User: The target is an HMA domain-containing protein from Flavobacteriales.

Target sequence: MRYLFILLFFTTSLSFAFQKEDPKVINSSFVVSGVCEMCKTRIEKGTLKINGVKYANWDINSNNLSVIYNSRKIKLDSIKKNIAALGHDTDKFKAKDEIYNSLPECCFYKTNTPH

Starting minibinder: DELERDLREAMEIAYREFAKTTFKYRGDILSEEELLDDLEAFMSVMMEQIVRQVPGRRERRRARRLLRRMYRYHRRRFRREIRRRA

Backbone model:
Amino acid sequence: MRYLFILLFFTTSLSFAFQKEDPKVINSSFVVSGVCEMCKTRIEKGTLKINGVKYANWDINSNNLSVIYNSRKIKLDSIKKNIAALGHDTDKFKAKDEIYNSLPECCFYKTNTPH
Amino acid sequence: DELERDLREAMEIAYREFAKTTFKYRGDILSEEELLDDLEAFMSVMMEQIVRQVPGRRERRRARRLLRRMYRYHRRRFRREIRRRA
Repeated sequence: MRYLFILLFFTTSLSFAFQKEDPKVINSSFVVSGVCEMCKTRIEKGTLKINGVKYANWDINSNNLSVIYNSRKIKLDSIKKNIAALGHDTDKFKAKDEIYNSLPECCFYKTNTPH
Repeated sequence: DELERDLREAMEIAYREFAKTTFKYRGDILSEEELLDDLEAFMSVMMEQIVRQVPGRRERRRARRLLRRMYRYHRRRFRREIRRRA
């Protein structure tokens, strides 16, 4: 237990010293529900409209969205909330039923298979 | 050599994917400066991911030097393409 005192003191001081790091461009990936090319367009176009997003690519087959963004301008949860607002479930936030039901019929990912 | 060939191919794939997506959705919305800043952000992530796949500290340093040179080439390429579409 003696080394824990040394580590706690050392880590606490280092944390204060390094809290001023510049914002970083971050690459994150998460699942976004969708089944078709219209879904890909809506997801990618909608994500790229978010201030601070630099790149977005959604894969139909895996449902994986890869995003590159400036963490100073936008947080990952805000990106996910924006996508859910487009009508597409994410891993953390779900689309409201009325928004999902307003999607084109070919985009009903809860009942259709990827195509 | 084989490392440089592999890095060149990876950067070509990364560039083509970025340019395709960007011109599809954002090319007529953003200024040249904004588009170049987006390329820089994207490529900084891609180059680091590529370097992590290179075994050995010496080889990773060499890979970073090569990738920076390749990035400068793709940045000029992208600027030319932006201006051609203007």

Expert: Every structure and binding outcome here is a computational prediction, not a measurement.

User: With the starting binder as the template, would the mutation K20R make it hold the target more firmly?

Expert: No, less firmly, by prediction. Binder K20, in helix 1, has no lasting target contact, and with arginine the binder cannot be placed reliably. The contacts don't explain why.

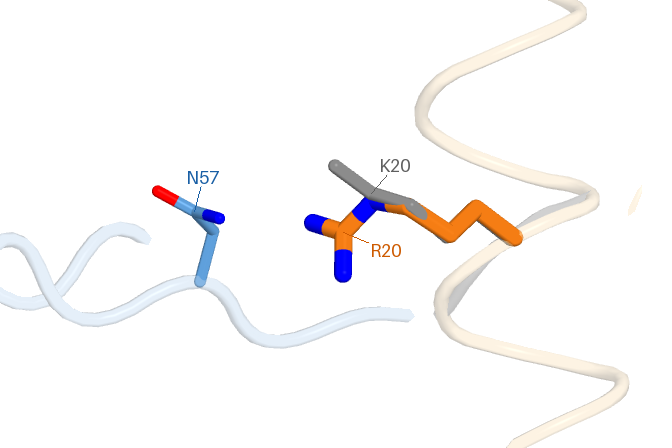
K20R near target N57, overlaid on the template's pose, with the old side chain gray, the new orange and target residues blue. The close-ups each come from a single predicted structure, whose polar contacts are dashed; the discussion ignores those that don't recur across predictions.

User: Is Q49Y beneficial for engaging the target?

Expert: No, it is predicted to be detrimental. Binder Q49, in helix 2, grazes target N27, while the bulkier tyrosine finds no consistent partner.

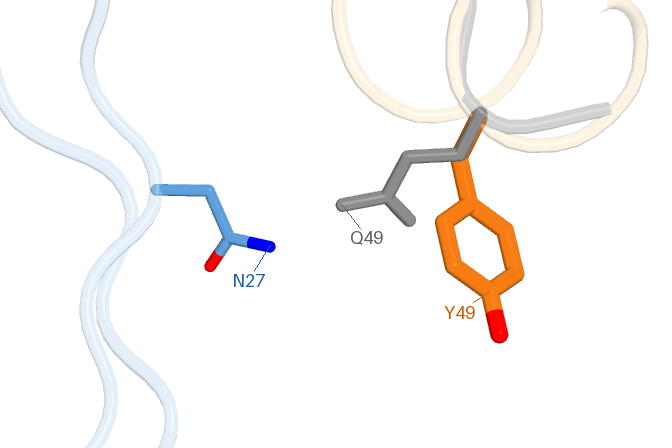
Q49Y beside target N27.

User: Tell me plainly whether R26Q helps or harms binding.

Expert: It helps predicted binding and joins the template. In the binder's loop, R26 rests on target L48 and hydrogen-bonds to the backbone of target V53 and K54. Glutamine keeps only the L48 contact. Shedding positive charge near a target lysine may outweigh the lost bonds.

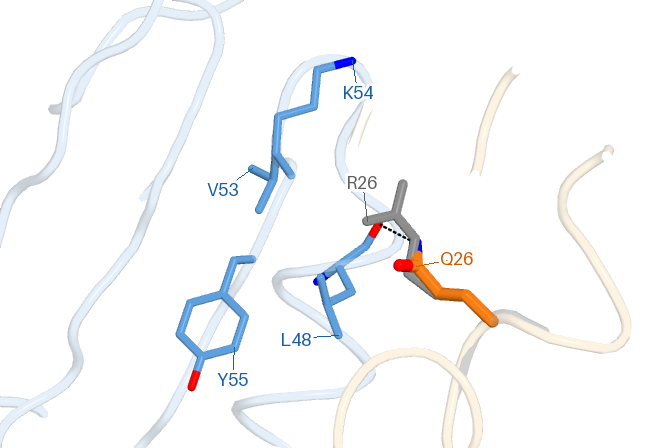
R26Q with target L48, V53, K54 and Y55.

User: Does A41D lose or gain affinity relative to that template?

Expert: It loses predicted affinity. Binder A41, in helix 2, sits against target V25 and K54. Aspartate keeps both contacts and adds a salt bridge to K54, but the binder moves. Its E9, I13 and M46 reach target R2, I6 and F9 respectively, while its D38 stops packing against target K54. A carboxylate may fit poorly beside the nonpolar valine.

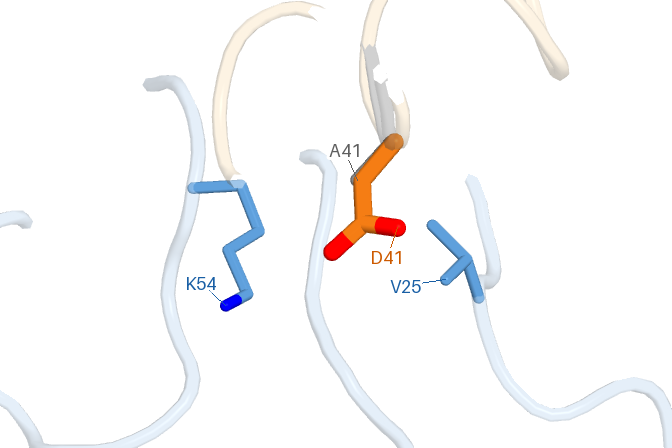
A41D with target V25 and K54, the old binder overlaid on the new pose.

User: With R26Q present, does K20R tighten or loosen the complex?

Expert: It loosens the modelled complex. Where lysine has no regular partner, arginine just brushes target N57, and the binder repositions.

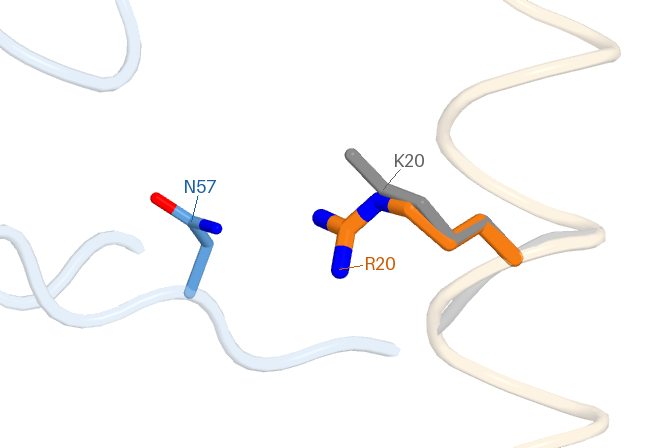
K20R near target N57, the old binder overlaid on the new pose.

User: Would E17I give a firmer hold?

Expert: No, a far weaker one is predicted. Binder E17, in helix 1, lightly touches target Y55 and N57, and isoleucine leaves no dependable placement. This edge may need a polar side chain.

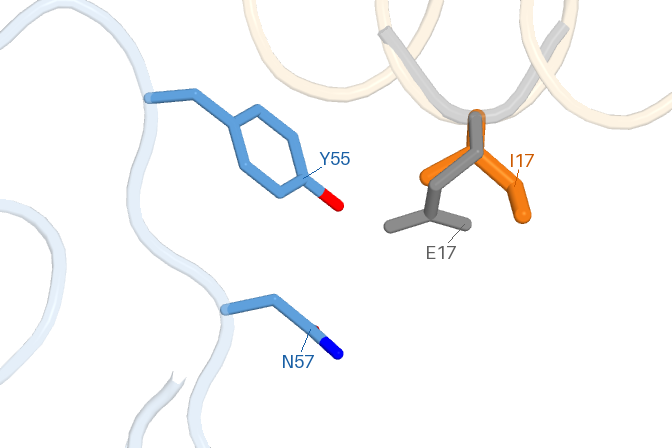
E17I with target Y55 and N57, overlaid on the template's pose.

User: Can F42L be regarded as beneficial?

Expert: No, it is computed to be highly detrimental. Binder F42, in helix 2, lies against target Y55 and I68. With leucine the arrangement becomes uncertain, suggesting that this patch needs the broad aromatic ring as well as hydrophobicity.

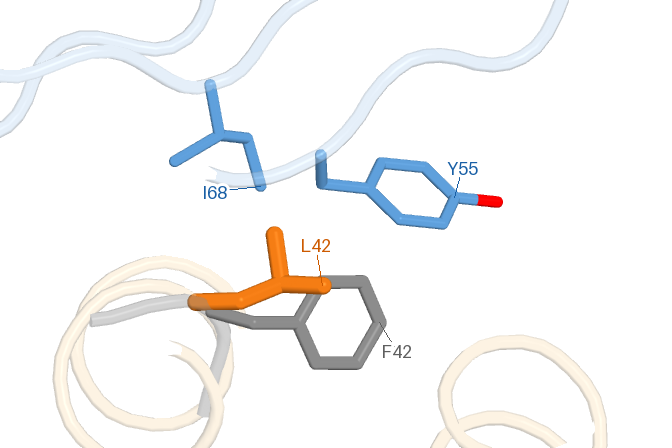
F42L with target Y55 and I68, overlaid on the template's pose.

User: Does Y25I help or harm?

Expert: It greatly harms predicted binding. Binder Y25, in helix 1, nestles among target T41, E44, K45 and L48 and hydrogen-bonds to E44. Isoleucine yields no convincing complex, perhaps because it lacks both the reach and the hydroxyl.

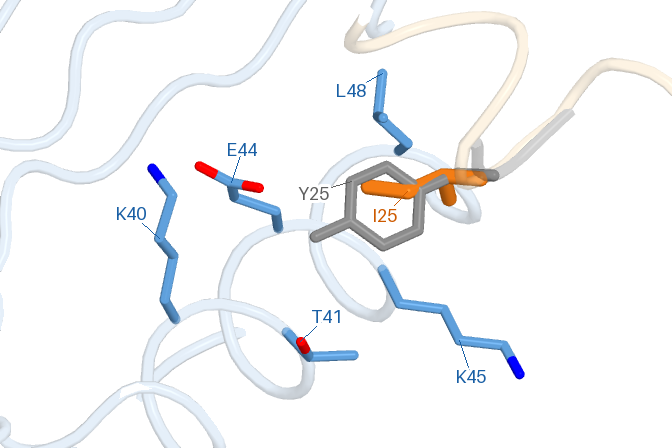
Y25I with target T41, E44, K45 and L48.

User: Does V45I gain or lose affinity?

Expert: Neither, as modelled, so the template keeps valine. Both side chains contact target V25, N27 and I68 from helix 2. The binder shifts, apparently accommodating the extra carbon without benefit.

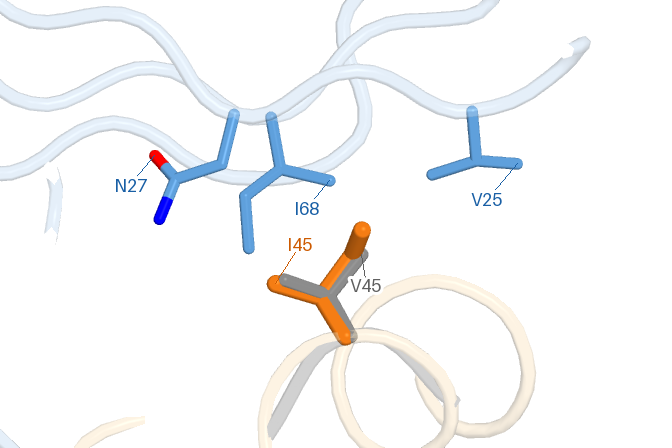
V45I with target V25, N27 and I68, the old binder overlaid on the new pose.

User: Does Q26K tighten or loosen the complex?

Expert: It loosens the modelled complex greatly. Lysine keeps glutamine's contact with target L48 and adds a hydrogen bond to the backbone of target V53 as the binder moves. Both lysine and arginine make backbone bonds yet trail glutamine, which suggests positive charge is unwelcome here.

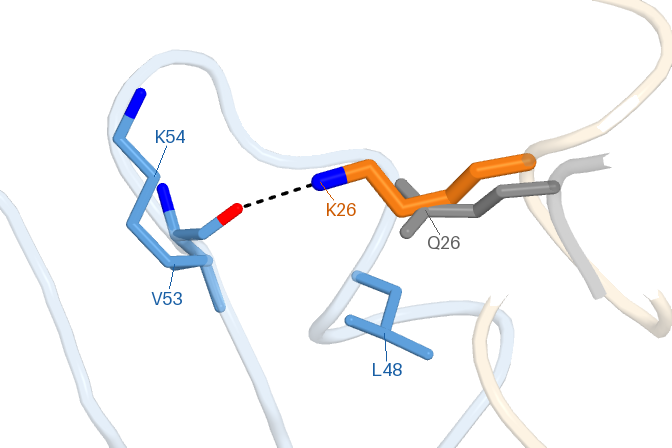
Q26K with target L48, V53 and K54.

User: Would the binder hold on more firmly with Y25F?

Expert: No, much less firmly in the prediction. Phenylalanine keeps the ring but lacks the hydroxyl that bonds to target E44, and no reliable binding mode emerges. That hydrogen bond therefore looks important.

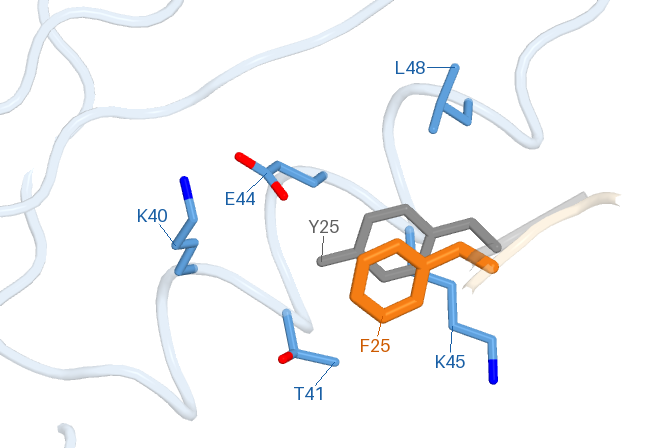
Y25F with target T41, E44, K45 and L48, overlaid on the template's pose.

User: Is T21V a beneficial step?

Expert: Yes, it is predicted to be beneficial, and it joins R26Q in the template. Either residue presses against target Y55 from helix 1. Valine replaces threonine's hydroxyl with a methyl, preserving the shape while probably offering the ring a better nonpolar partner.

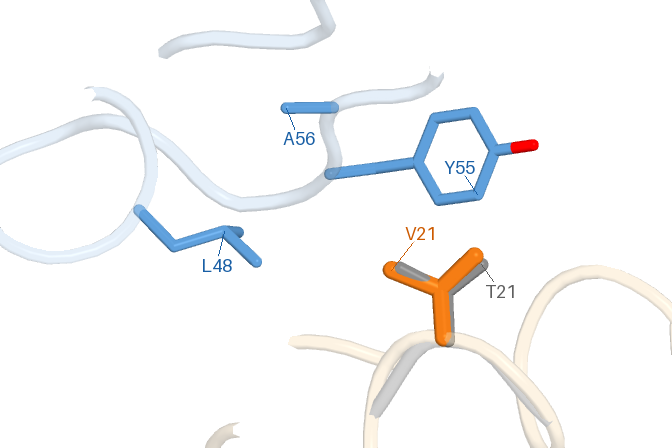
T21V with target L48, Y55 and A56, the old binder overlaid on the new pose.

User: Plainly, does A10W help or harm?

Expert: It harms computed binding. Binder A10, in helix 1, sits against target F5. Tryptophan makes no persistent contact and the binder is displaced, so it may be too bulky.

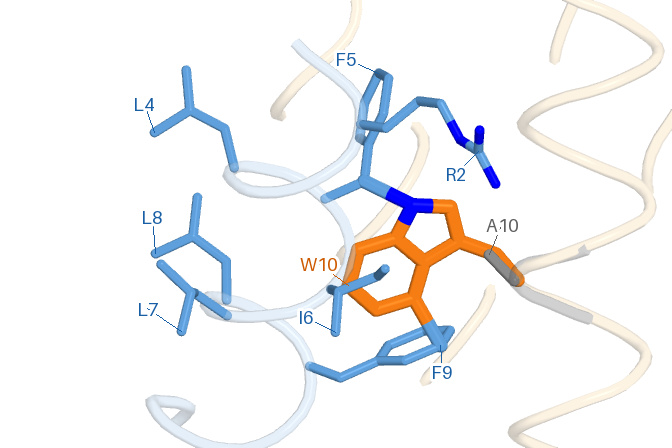
A10W with target R2, F5, I6 and F9.

User: Does L3M lose or gain affinity?

Expert: Neither, by prediction, and the template keeps leucine. Binder L3, early in helix 1, meets target Y3. Methionine loses that contact as the binder shifts, suggesting it contributes little.

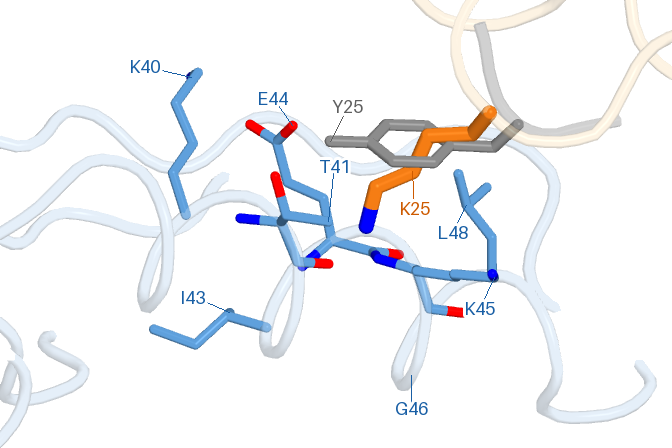
Y25K with target T41, E44, K45 and L48, overlaid on the template's pose.

User: Before L3M comes another step on the same template, Y25K. Does it tighten or loosen the complex?

Expert: It loosens the modelled complex greatly. Lysine could in principle pair with target E44, but the binder has no trustworthy placement. Charge apparently cannot replace tyrosine's hydroxyl and its ring against target K45 and L48. Like L3M, this mutation stays out of the template.

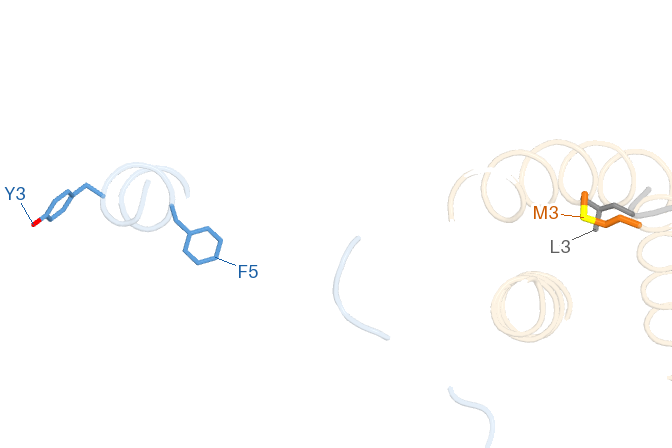
L3M with target Y3 and F5.

User: Would the binder mutation F18K give a firmer hold?

Expert: No, a far weaker one is expected. Binder F18, in helix 1, only skims target K54 and Y55, yet lysine leaves the complex ill-defined. It may repel target K54 or disturb the binder's own packing.

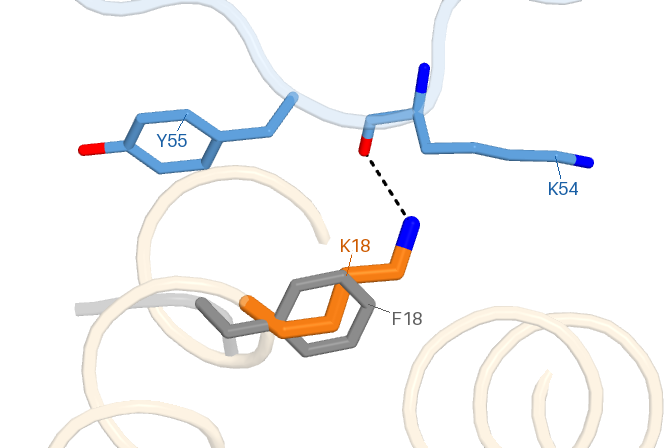
F18K with target K54 and Y55.

User: Can D38N be regarded as beneficial?

Expert: Yes, it is predicted to be highly beneficial and enters the template. Binder D38, in helix 2, forms a salt bridge with target K54. Asparagine instead lies against that lysine and hydrogen-bonds to its backbone, plausibly because an amide can donate a bond that a carboxylate cannot.

Elsewhere, binder E17 gains a hydrogen bond to target N57, and binder F18 settles onto target Y55. The predicted gain comes despite binder K24 nearing the like-charged target K40, and binder Y25 and Q26 losing contact with target T41 and L48 respectively.

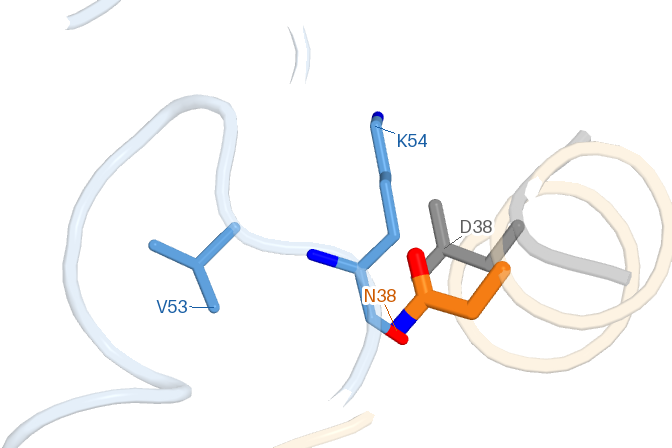
D38N with target V53 and K54.

User: Which design is best overall?

Expert: The one carrying T21V, R26Q and D38N. It is predicted to bind far better than the start, with a confidently modelled interface.

Final sequence: DELERDLREAMEIAYREFAKVTFKYQGDILSEEELLDNLEAFMSVMMEQIVRQVPGRRERRRARRLLRRMYRYHRRRFRREIRRRA

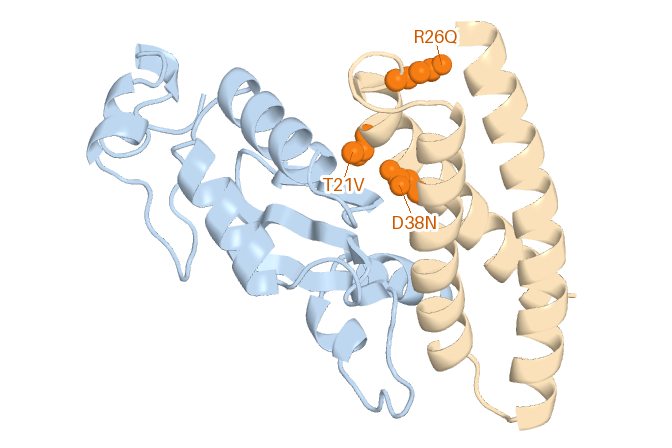
The final complex, with the target pale blue, the binder pale orange and the side chains from T21V, R26Q and D38N as orange spheres.

User: What does this target want from a binder?

Expert: The predictions favor nonpolar packing around target Y55, supplied by binder V21, F18 and F42, with polar binder E17 hydrogen-bonding at the edge. They favor tyrosine at binder position 25, its ring against target K45 and L48 and its hydroxyl bonded to target E44. Neutral amides do best among the residues tried at binder positions 26 and 38. Alanine suits binder position 41, while 45 accepts valine or isoleucine.

In the binder, they disfavor replacing Y25 or F42, positive charge at 18 or 26, isoleucine at 17, arginine at 20, aspartate at 41, and large aromatics at 10 or 49. An extra salt bridge or hydrogen bond alone does not ensure better predicted binding.